Engineer: The target is a bacterial 2-dehydro-3-deoxy-phosphogluconate aldolase, and the binder is a nanobody, numbered sequentially along its chain.

Target sequence: MSIEKIIGLSPIIPVIVIKDVNDAVPLAKALLAGGIDIMEVTLRTNTALKAIELIAKEVPDMNVGAGTVCNEEDLIEAKKVGAKFVFSPGISKELIEASHIHEITLVPGVATASEVMLAQNNDIFFCKLFPASIVGGIKMLKALGGPFPKMRFCPTGGVNLDNMNEFLELENVLCIGGSWIVPDYMLKNKEFDKITQLCKEGLEKIKE

Starting nanobody: EVQLVESGGGLVQAGGSLRLSCVASGIKIKNHRLAWYRQPPGNERDWVATILKSDTDYADSVKGRFTVSRDNAKNTLYLQMNSLEPEDTATYYCWDYLAKIWGQGTLVTVSS

Here is the predicted structure of the unmutated complex.
Amino acid sequence: MSIEKIIGLSPIIPVIVIKDVNDAVPLAKALLAGGIDIMEVTLRTNTALKAIELIAKEVPDMNVGAGTVCNEEDLIEAKKVGAKFVFSPGISKELIEASHIHEITLVPGVATASEVMLAQNNDIFFCKLFPASIVGGIKMLKALGGPFPKMRFCPTGGVNLDNMNEFLELENVLCIGGSWIVPDYMLKNKEFDKITQLCKEGLEKIKE
Amino acid sequence: EVQLVESGGGLVQAGGSLRLSCVASGIKIKNHRLAWYRQPPGNERDWVATILKSDTDYADSVKGRFTVSRDNAKNTLYLQMNSLEPEDTATYYCWDYLAKIWGQGTLVTVSS
Repeated sequence: MSIEKIIGLSPIIPVIVIKDVNDAVPLAKALLAGGIDIMEVTLRTNTALKAIELIAKEVPDMNVGAGTVCNEEDLIEAKKVGAKFVFSPGISKELIEASHIHEITLVPGVATASEVMLAQNNDIFFCKLFPASIVGGIKMLKALGGPFPKMRFCPTGGVNLDNMNEFLELENVLCIGGSWIVPDYMLKNKEFDKITQLCKEGLEKIKE
Repeated sequence: EVQLVESGGGLVQAGGSLRLSCVASGIKIKNHRLAWYRQPPGNERDWVATILKSDTDYADSVKGRFTVSRDNAKNTLYLQMNSLEPEDTATYYCWDYLAKIWGQGTLVTVSS
């Protein structure tokens, strides 16, 4: 999936830990019903790859990606199960090269000017700022805008319903990432309709 | 009531120019991903151009001749069409990806 297509999806990217594989398809459908057509399933659990596979096969309108992709093996496994793109919490030359070799789009995480330089020098112009609030949030994004006028960001970490519009007002922010839209207790309790409602509320707040 | 309303269409001779407008009401478009599509007579809608913030993208058939832009203070999306050709004859629609709404369309006819 091209970067241009990813940028054109929902401006809210849910970051999700799936602990019960049976939640995968209902969650993907709940997000779609709420107007969100992209999701990041983290590789933090042994169920994650199967969850991605089920979503990719059974909910084709959902653009499922793998998160917490830290090395080439993670990237290969994510592609095998049908992930359309991968997110990493950081960036390395080796991971960039692996994304080219295995023909899957990488959206790398950055937290410093040096990491942004590495991305830009390898023709990557869309990155996750991670962990966004810890590394300076709005102030960091404004500072990076000067030396890197072409770079675009998805701030992730500490971004929520209360502050996301402050981030989205920045010219170099195209979307935000967050786990708040899929609260763990709602997922554990199978409250998919409430997740759909959170998605609608999040998108309505952006439209304001 | 959320609405998109296109205007600026009309009859123009080949080689001419037109500027289309799409005025939004009931929403603010500032941070929305917006597009122009066109529907030639008897055909399906084709993607023309997209804008998100200051980032733009174009279909190959219009690249270099058309420019998409927005004025956030006027809540308006524009399409500047230069060097028009008869093949550009179509009804032009604006689309808001976030609000998932179409405008009503404005007809552009390019005569030889």

Where is the site?

Analyst: It spans helices near both ends of the target chain, a strand carrying Arg152, and the helix-and-loop stretch from Leu168 to Leu174. All structures and outcomes here are computed predictions, not measurements.

Engineer: In the first trial, does R33Y/S54G/D57A gain or lose affinity?

Analyst: It is predicted to lose affinity. Originally, CDR1's Arg33 rests against target Gly8, CDR2's Ser54 hydrogen-bonds to target Glu171, and Asp57 grazes target Glu4. Glycine lacks serine's hydroxyl, which may matter, but the variant has no reliable pose to inspect.

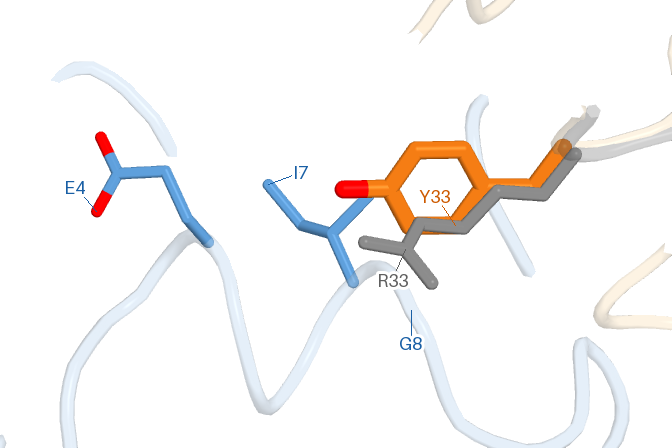
R33Y near target Glu4, Ile7 and Gly8, with the old side chain gray, the new orange and the target's residues blue. Dashes in these pictures mark polar contacts in a single prediction; the discussion ignores those that don't recur across predictions.

Engineer: Is D55Y/D57A better, worse or the same?

Analyst: About the same in prediction, so the working design stays. CDR2's Asp55 forms a salt bridge with target Arg152, whereas tyrosine lies against target Ile7 and Leu174, and Ala57 meets target Glu4. The new packing may offset the lost charge pair.

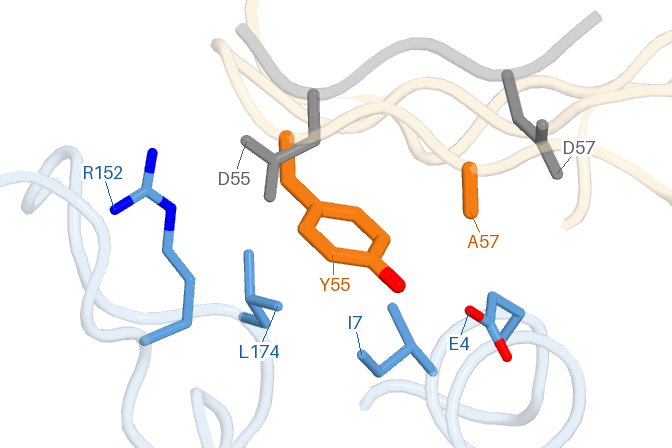
D55Y/D57A with target Glu4, Ile7, Arg152 and Leu174.

Engineer: How does D55E/K100R affect recognition?

Analyst: Predicted recognition suffers. Both charges survive, but glutamate lengthens the partner of target Arg152, and arginine enlarges CDR3's Lys100, which only brushes target Gly35. With no dependable pose, the cause is unclear.

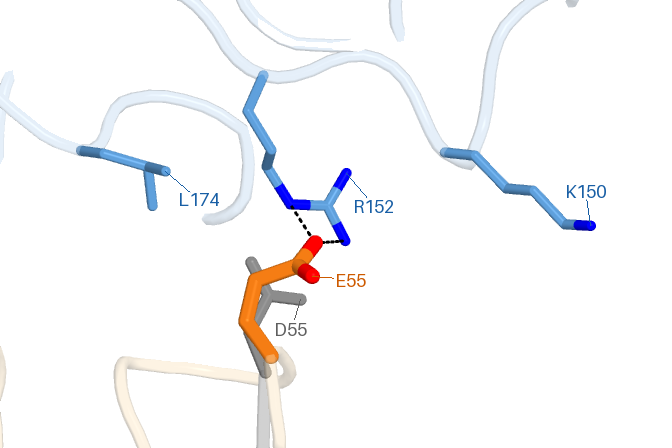
D55E with target Lys150, Arg152 and Leu174.

Engineer: What does K30T/K53R mean for target engagement?

Analyst: Probably much weaker engagement, with no trustworthy pose. CDR1's Lys30 normally pairs with target Glu169, while CDR2's Lys53 hydrogen-bonds to the target backbone at Leu168, Leu170 and Val173. Threonine cannot form that salt bridge, and arginine's broad tip may fit poorly where lysine's compact one sits.

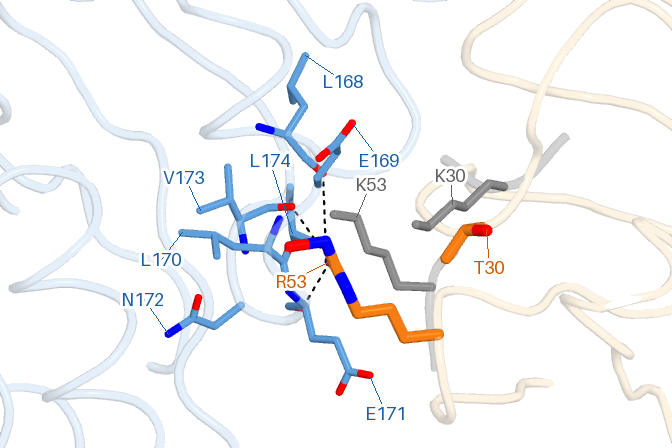
K30T/K53R beside the target stretch from Leu168 to Leu174.

Engineer: What does S54V/D55E do to affinity?

Analyst: It sharply reduces predicted affinity. Valine has no hydroxyl for target Glu171, and glutamate changes the reach toward target Arg152. Either could be responsible, as the variant cannot be placed reliably.

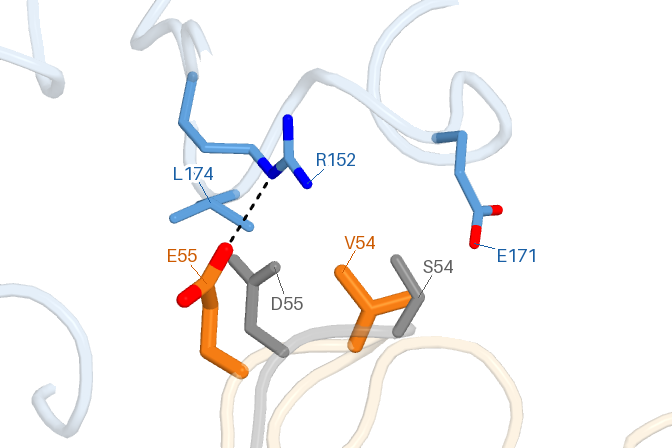
S54V/D55E with target Arg152, Glu171 and Leu174.

Engineer: Does K30D/L98Y gain or lose affinity?

Analyst: The prediction is a loss, and the pose is uncertain. Aspartate could repel target Glu169, which lysine attracts. Tyrosine may also be too bulky where CDR3's Leu98 nestles against target Pro11, Ile206 and Lys207.

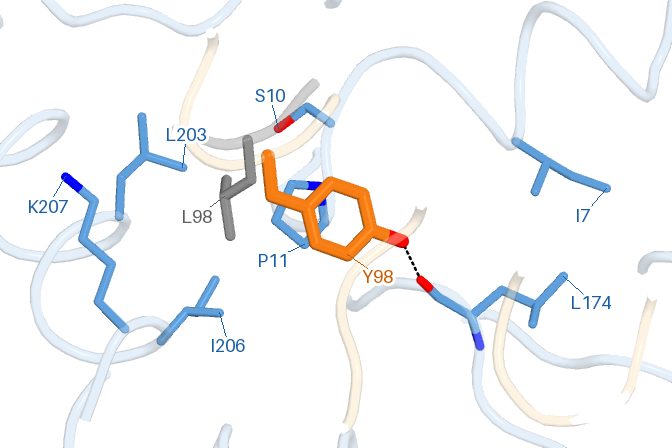
L98Y with target Pro11, Leu203, Ile206 and Lys207.

Engineer: How does H32D/K53L compare with the working design?

Analyst: Far worse in prediction, with no dependable pose. CDR1's His32 only skims target Lys207, so I suspect position 53, where leucine's side chain cannot donate hydrogen bonds to the target backbone.

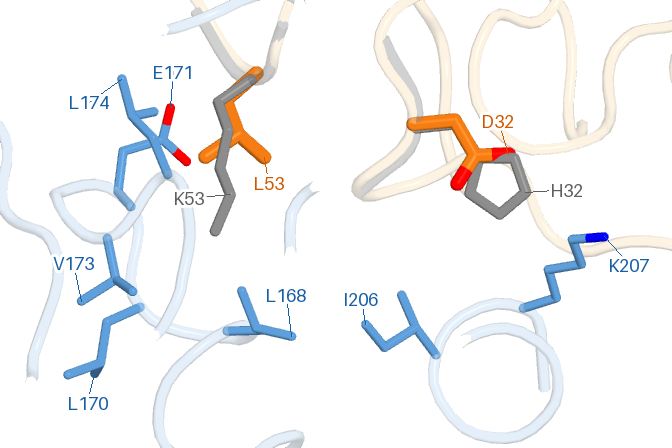
H32D/K53L laid onto the earlier design's pose, with target Leu168, Leu170, Val173 and Lys207.

Engineer: What happens to recognition with S54T/K100R?

Analyst: It is expected to suffer. Threonine keeps a hydroxyl for target Glu171 but adds a methyl that may crowd it. The pose is unreliable, though, and arginine near target Gly35 could also be at fault.

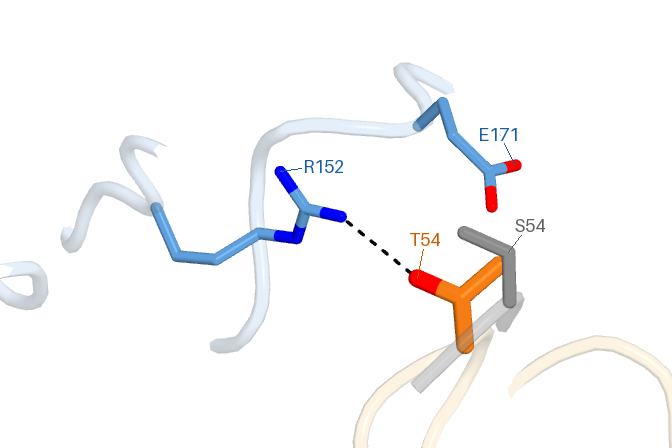
S54T with target Arg152 and Glu171.

Engineer: What do you predict for engagement with R33A/D55Y?

Analyst: Probably stronger engagement, making this the working design. Ala33 gives up the contact with target Gly8, and Tyr55 swaps the salt bridge for a light touch on target Arg152 and Leu174. Those losses don't explain the gain. Since D55Y/D57A is neutral, removing the bulky arginine may help, but no variant isolates it.

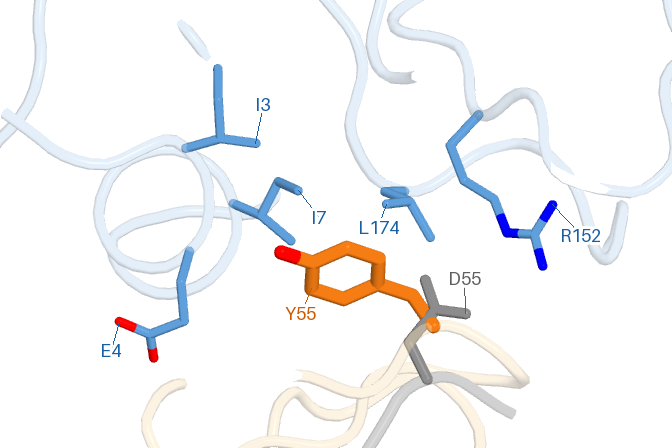
D55Y with target Ile7, Arg152 and Leu174.

Engineer: What does H32Y/A33N do to affinity?

Analyst: It greatly reduces predicted affinity. Tyr32 keeps histidine's contact with target Lys207 and adds a hydrogen bond to its backbone. Asn33 bonds to the backbone of target Ile7, where alanine has no lasting contact. The added bonds leave the drop unexplained.

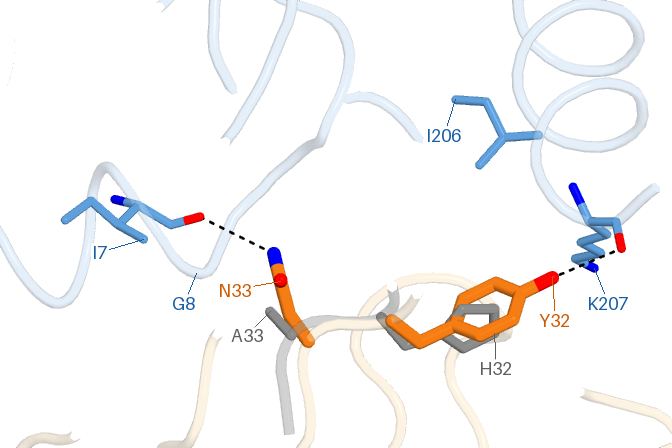
H32Y/A33N with target Ile7, Gly8, Ile206 and Lys207.

Engineer: Does L52I/D57A gain or lose affinity?

Analyst: It gains predicted affinity and becomes the working design. In CDR2, Ile52 keeps leucine's contact with target Leu174 and adds Ile7, while Ala57 settles against target Glu4, which aspartate doesn't hold. Binder Ala33 now meets target Gly8, and Lys100 bonds to target Leu9's backbone. Closer hydrophobic fit and less acid near Glu4 may both contribute.

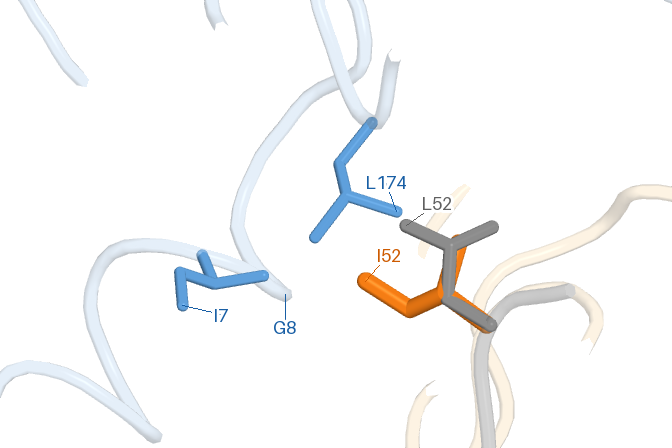
L52I with target Ile7, Gly8 and Leu174.

Engineer: Is T50S/A57T better, worse or the same?

Analyst: Worse, as modelled. Neither threonine nor serine at CDR2 position 50 holds a steady contact, and Thr57 touches target Glu4 as alanine does. The contacts offer no explanation.

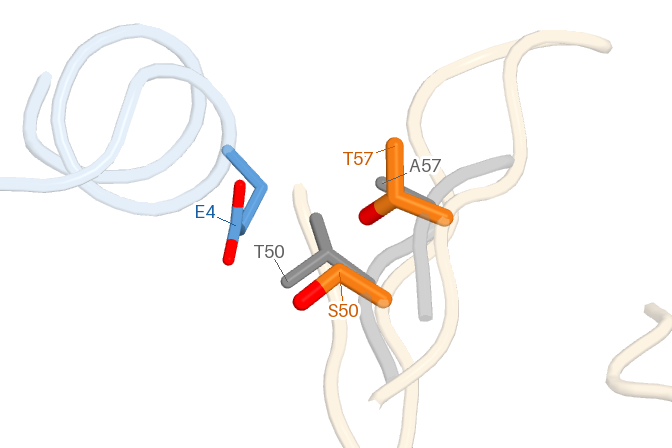
T50S/A57T beside target Glu4.

Engineer: How does K53R/S54G affect recognition?

Analyst: Predicted recognition suffers badly. Arg53 still bonds to the target backbone at Leu168 and Val173, but loses Leu170 and the packing against Glu171. Gly54 drops serine's bonds to target Glu171, and Ala33 leaves target Gly8. The grip on the target loop appears to loosen at both substituted positions.

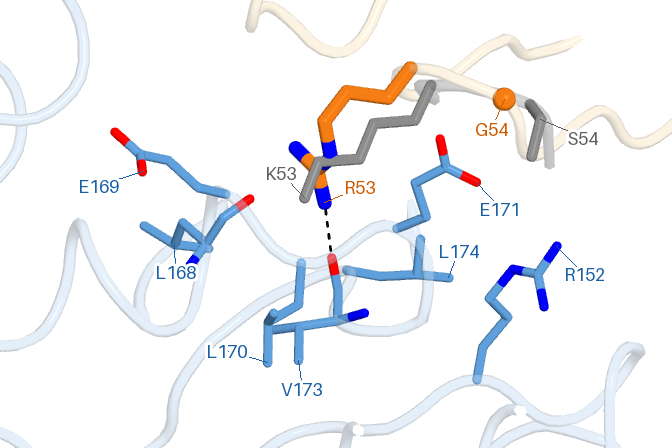
K53R/S54G with target Leu168, Leu170, Glu171 and Val173.

Engineer: What does S54N/Y55L/L98P mean for engagement?

Analyst: Probably far weaker engagement, without a credible pose. The substitutions alter serine's bonding to target Glu171, tyrosine's packing against target Ile7 and Leu174, and leucine's against target Pro11 and Lys207. Proline might also distort CDR3.

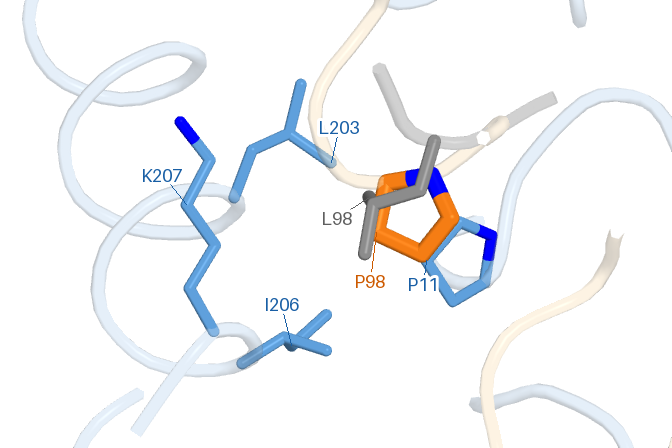
L98P with target Pro11, Leu203, Ile206 and Lys207.

Engineer: What does A57E/K100L do to affinity?

Analyst: It reduces predicted affinity steeply. The pose shifts, and position 57 moves from target Glu4 to a salt bridge with Lys5, while binder Lys30 and Asn31 regain target Glu169. But Leu100 merely brushes target Gly35, forfeiting lysine's bond to target Leu9's backbone and salt bridge with target Asp37. That loss may outweigh the gains.

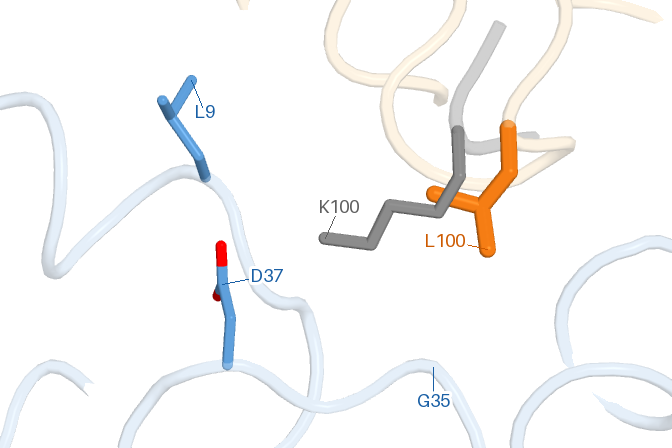
K100L with target Leu9, Gly35 and Asp37.

Engineer: Does Y55N/Y97F/L98V gain or lose affinity?

Analyst: It is predicted to gain, and becomes the working design. As the pose shifts, Asn55 hydrogen-bonds to target Arg152, replacing tyrosine's packing against Ile7 and Leu174. In CDR3, position 97 moves from target Gly8 to Leu9, a plausible partner for phenylalanine, and Val98 keeps target Pro11 while exchanging Lys207 for Ile206. Binder Ile27 reaches target Lys207, and Lys30 and Asn31 engage target Glu169. The three substitutions share the credit.

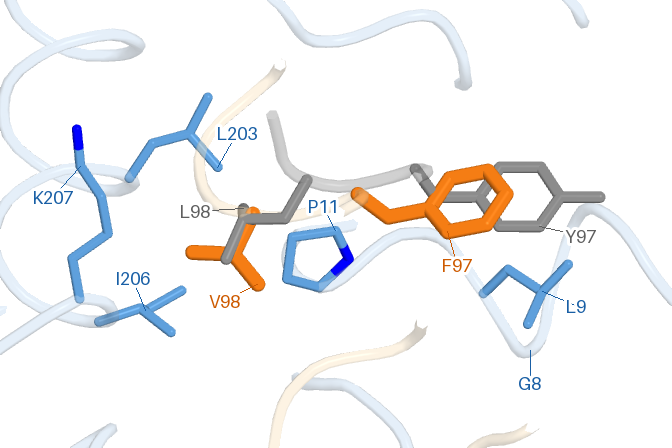
Y97F/L98V with target Gly8, Leu9, Pro11, Ile206 and Lys207.

Engineer: Is N55Y/A99N better, worse or the same?

Analyst: Far worse in prediction. Tyr55 abandons target Arg152 for Ile7 and Leu174. CDR3's Asn99 hydrogen-bonds to target Lys207, which alanine only grazes, yet binder Ile27 and His32 lose their packing there, as does Asn31 on target Glu169. The new bond may come at CDR1's expense.

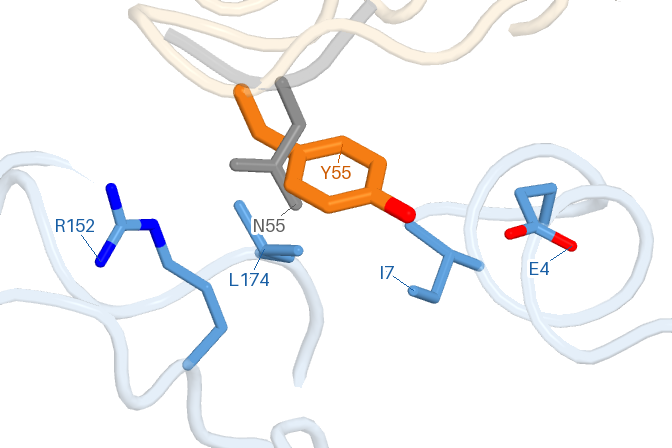
N55Y with target Glu4, Ile7, Arg152 and Leu174.

Engineer: How does F97Y/V98L/A99N affect recognition?

Analyst: Predicted recognition suffers. Tyr97 returns from target Leu9 to Gly8, and Leu98 keeps target Pro11 but trades Ile206 for Leu203 and Lys207. Asn99 again bonds to target Lys207 and the same CDR1 contacts vanish, which casts suspicion on A99N without isolating it.

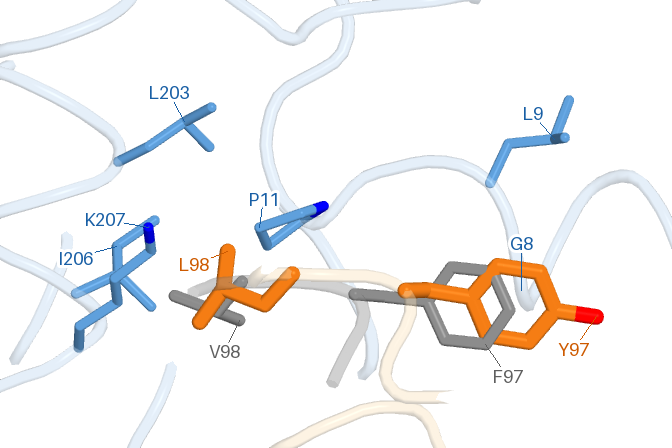
F97Y/V98L with target Gly8, Leu9, Pro11, Leu203, Ile206 and Lys207.

Engineer: Which design is best overall?

Analyst: The one carrying R33A/L52I/D55N/D57A/Y97F/L98V. It is predicted to bind far better than the start, though its modelled interface is only moderately certain.

Final sequence: EVQLVESGGGLVQAGGSLRLSCVASGIKIKNHALAWYRQPPGNERDWVATIIKSNTAYADSVKGRFTVSRDNAKNTLYLQMNSLEPEDTATYYCWDFVAKIWGQGTLVTVSS

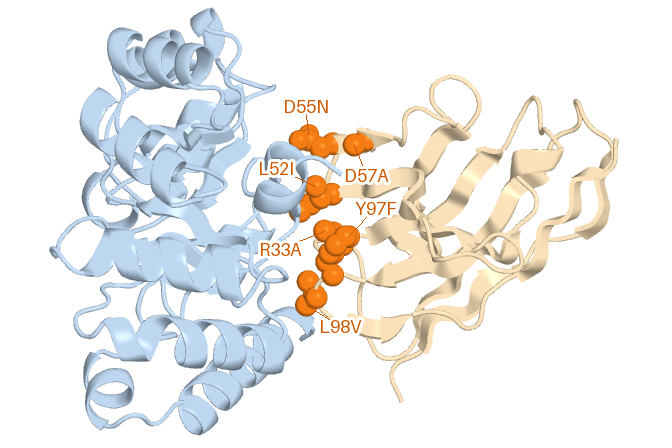
The final complex, with the target pale blue, the binder pale orange and side chains that differ from the start as orange spheres.

Engineer: So what does this target want from a binder?

Analyst: The predictions favor a polar grip from CDR2: Lys53 for the target backbone at Leu168, Leu170 and Val173, Ser54 for target Glu171 and, in the final pose, Asn55 for target Arg152. They also favor keeping Lys30 and Asn31 facing target Glu169, and Lys100 near target Gly35.

Beside that grip they favor nonpolar packing: Ala33, Ile52 and Phe97 against target Leu9, Val98 against target Pro11 and Ile206, and Ala57 against target Lys5. Binder Ile27 and His32 lie on target Lys207.

They discourage replacing Lys53, Ser54 or Lys100, even conservatively, and putting tyrosine or proline at 98 or asparagine at 99. Because substitutions always come in groups, these preferences are inferences, and an extra hydrogen bond or salt bridge is no guarantee of better predicted binding.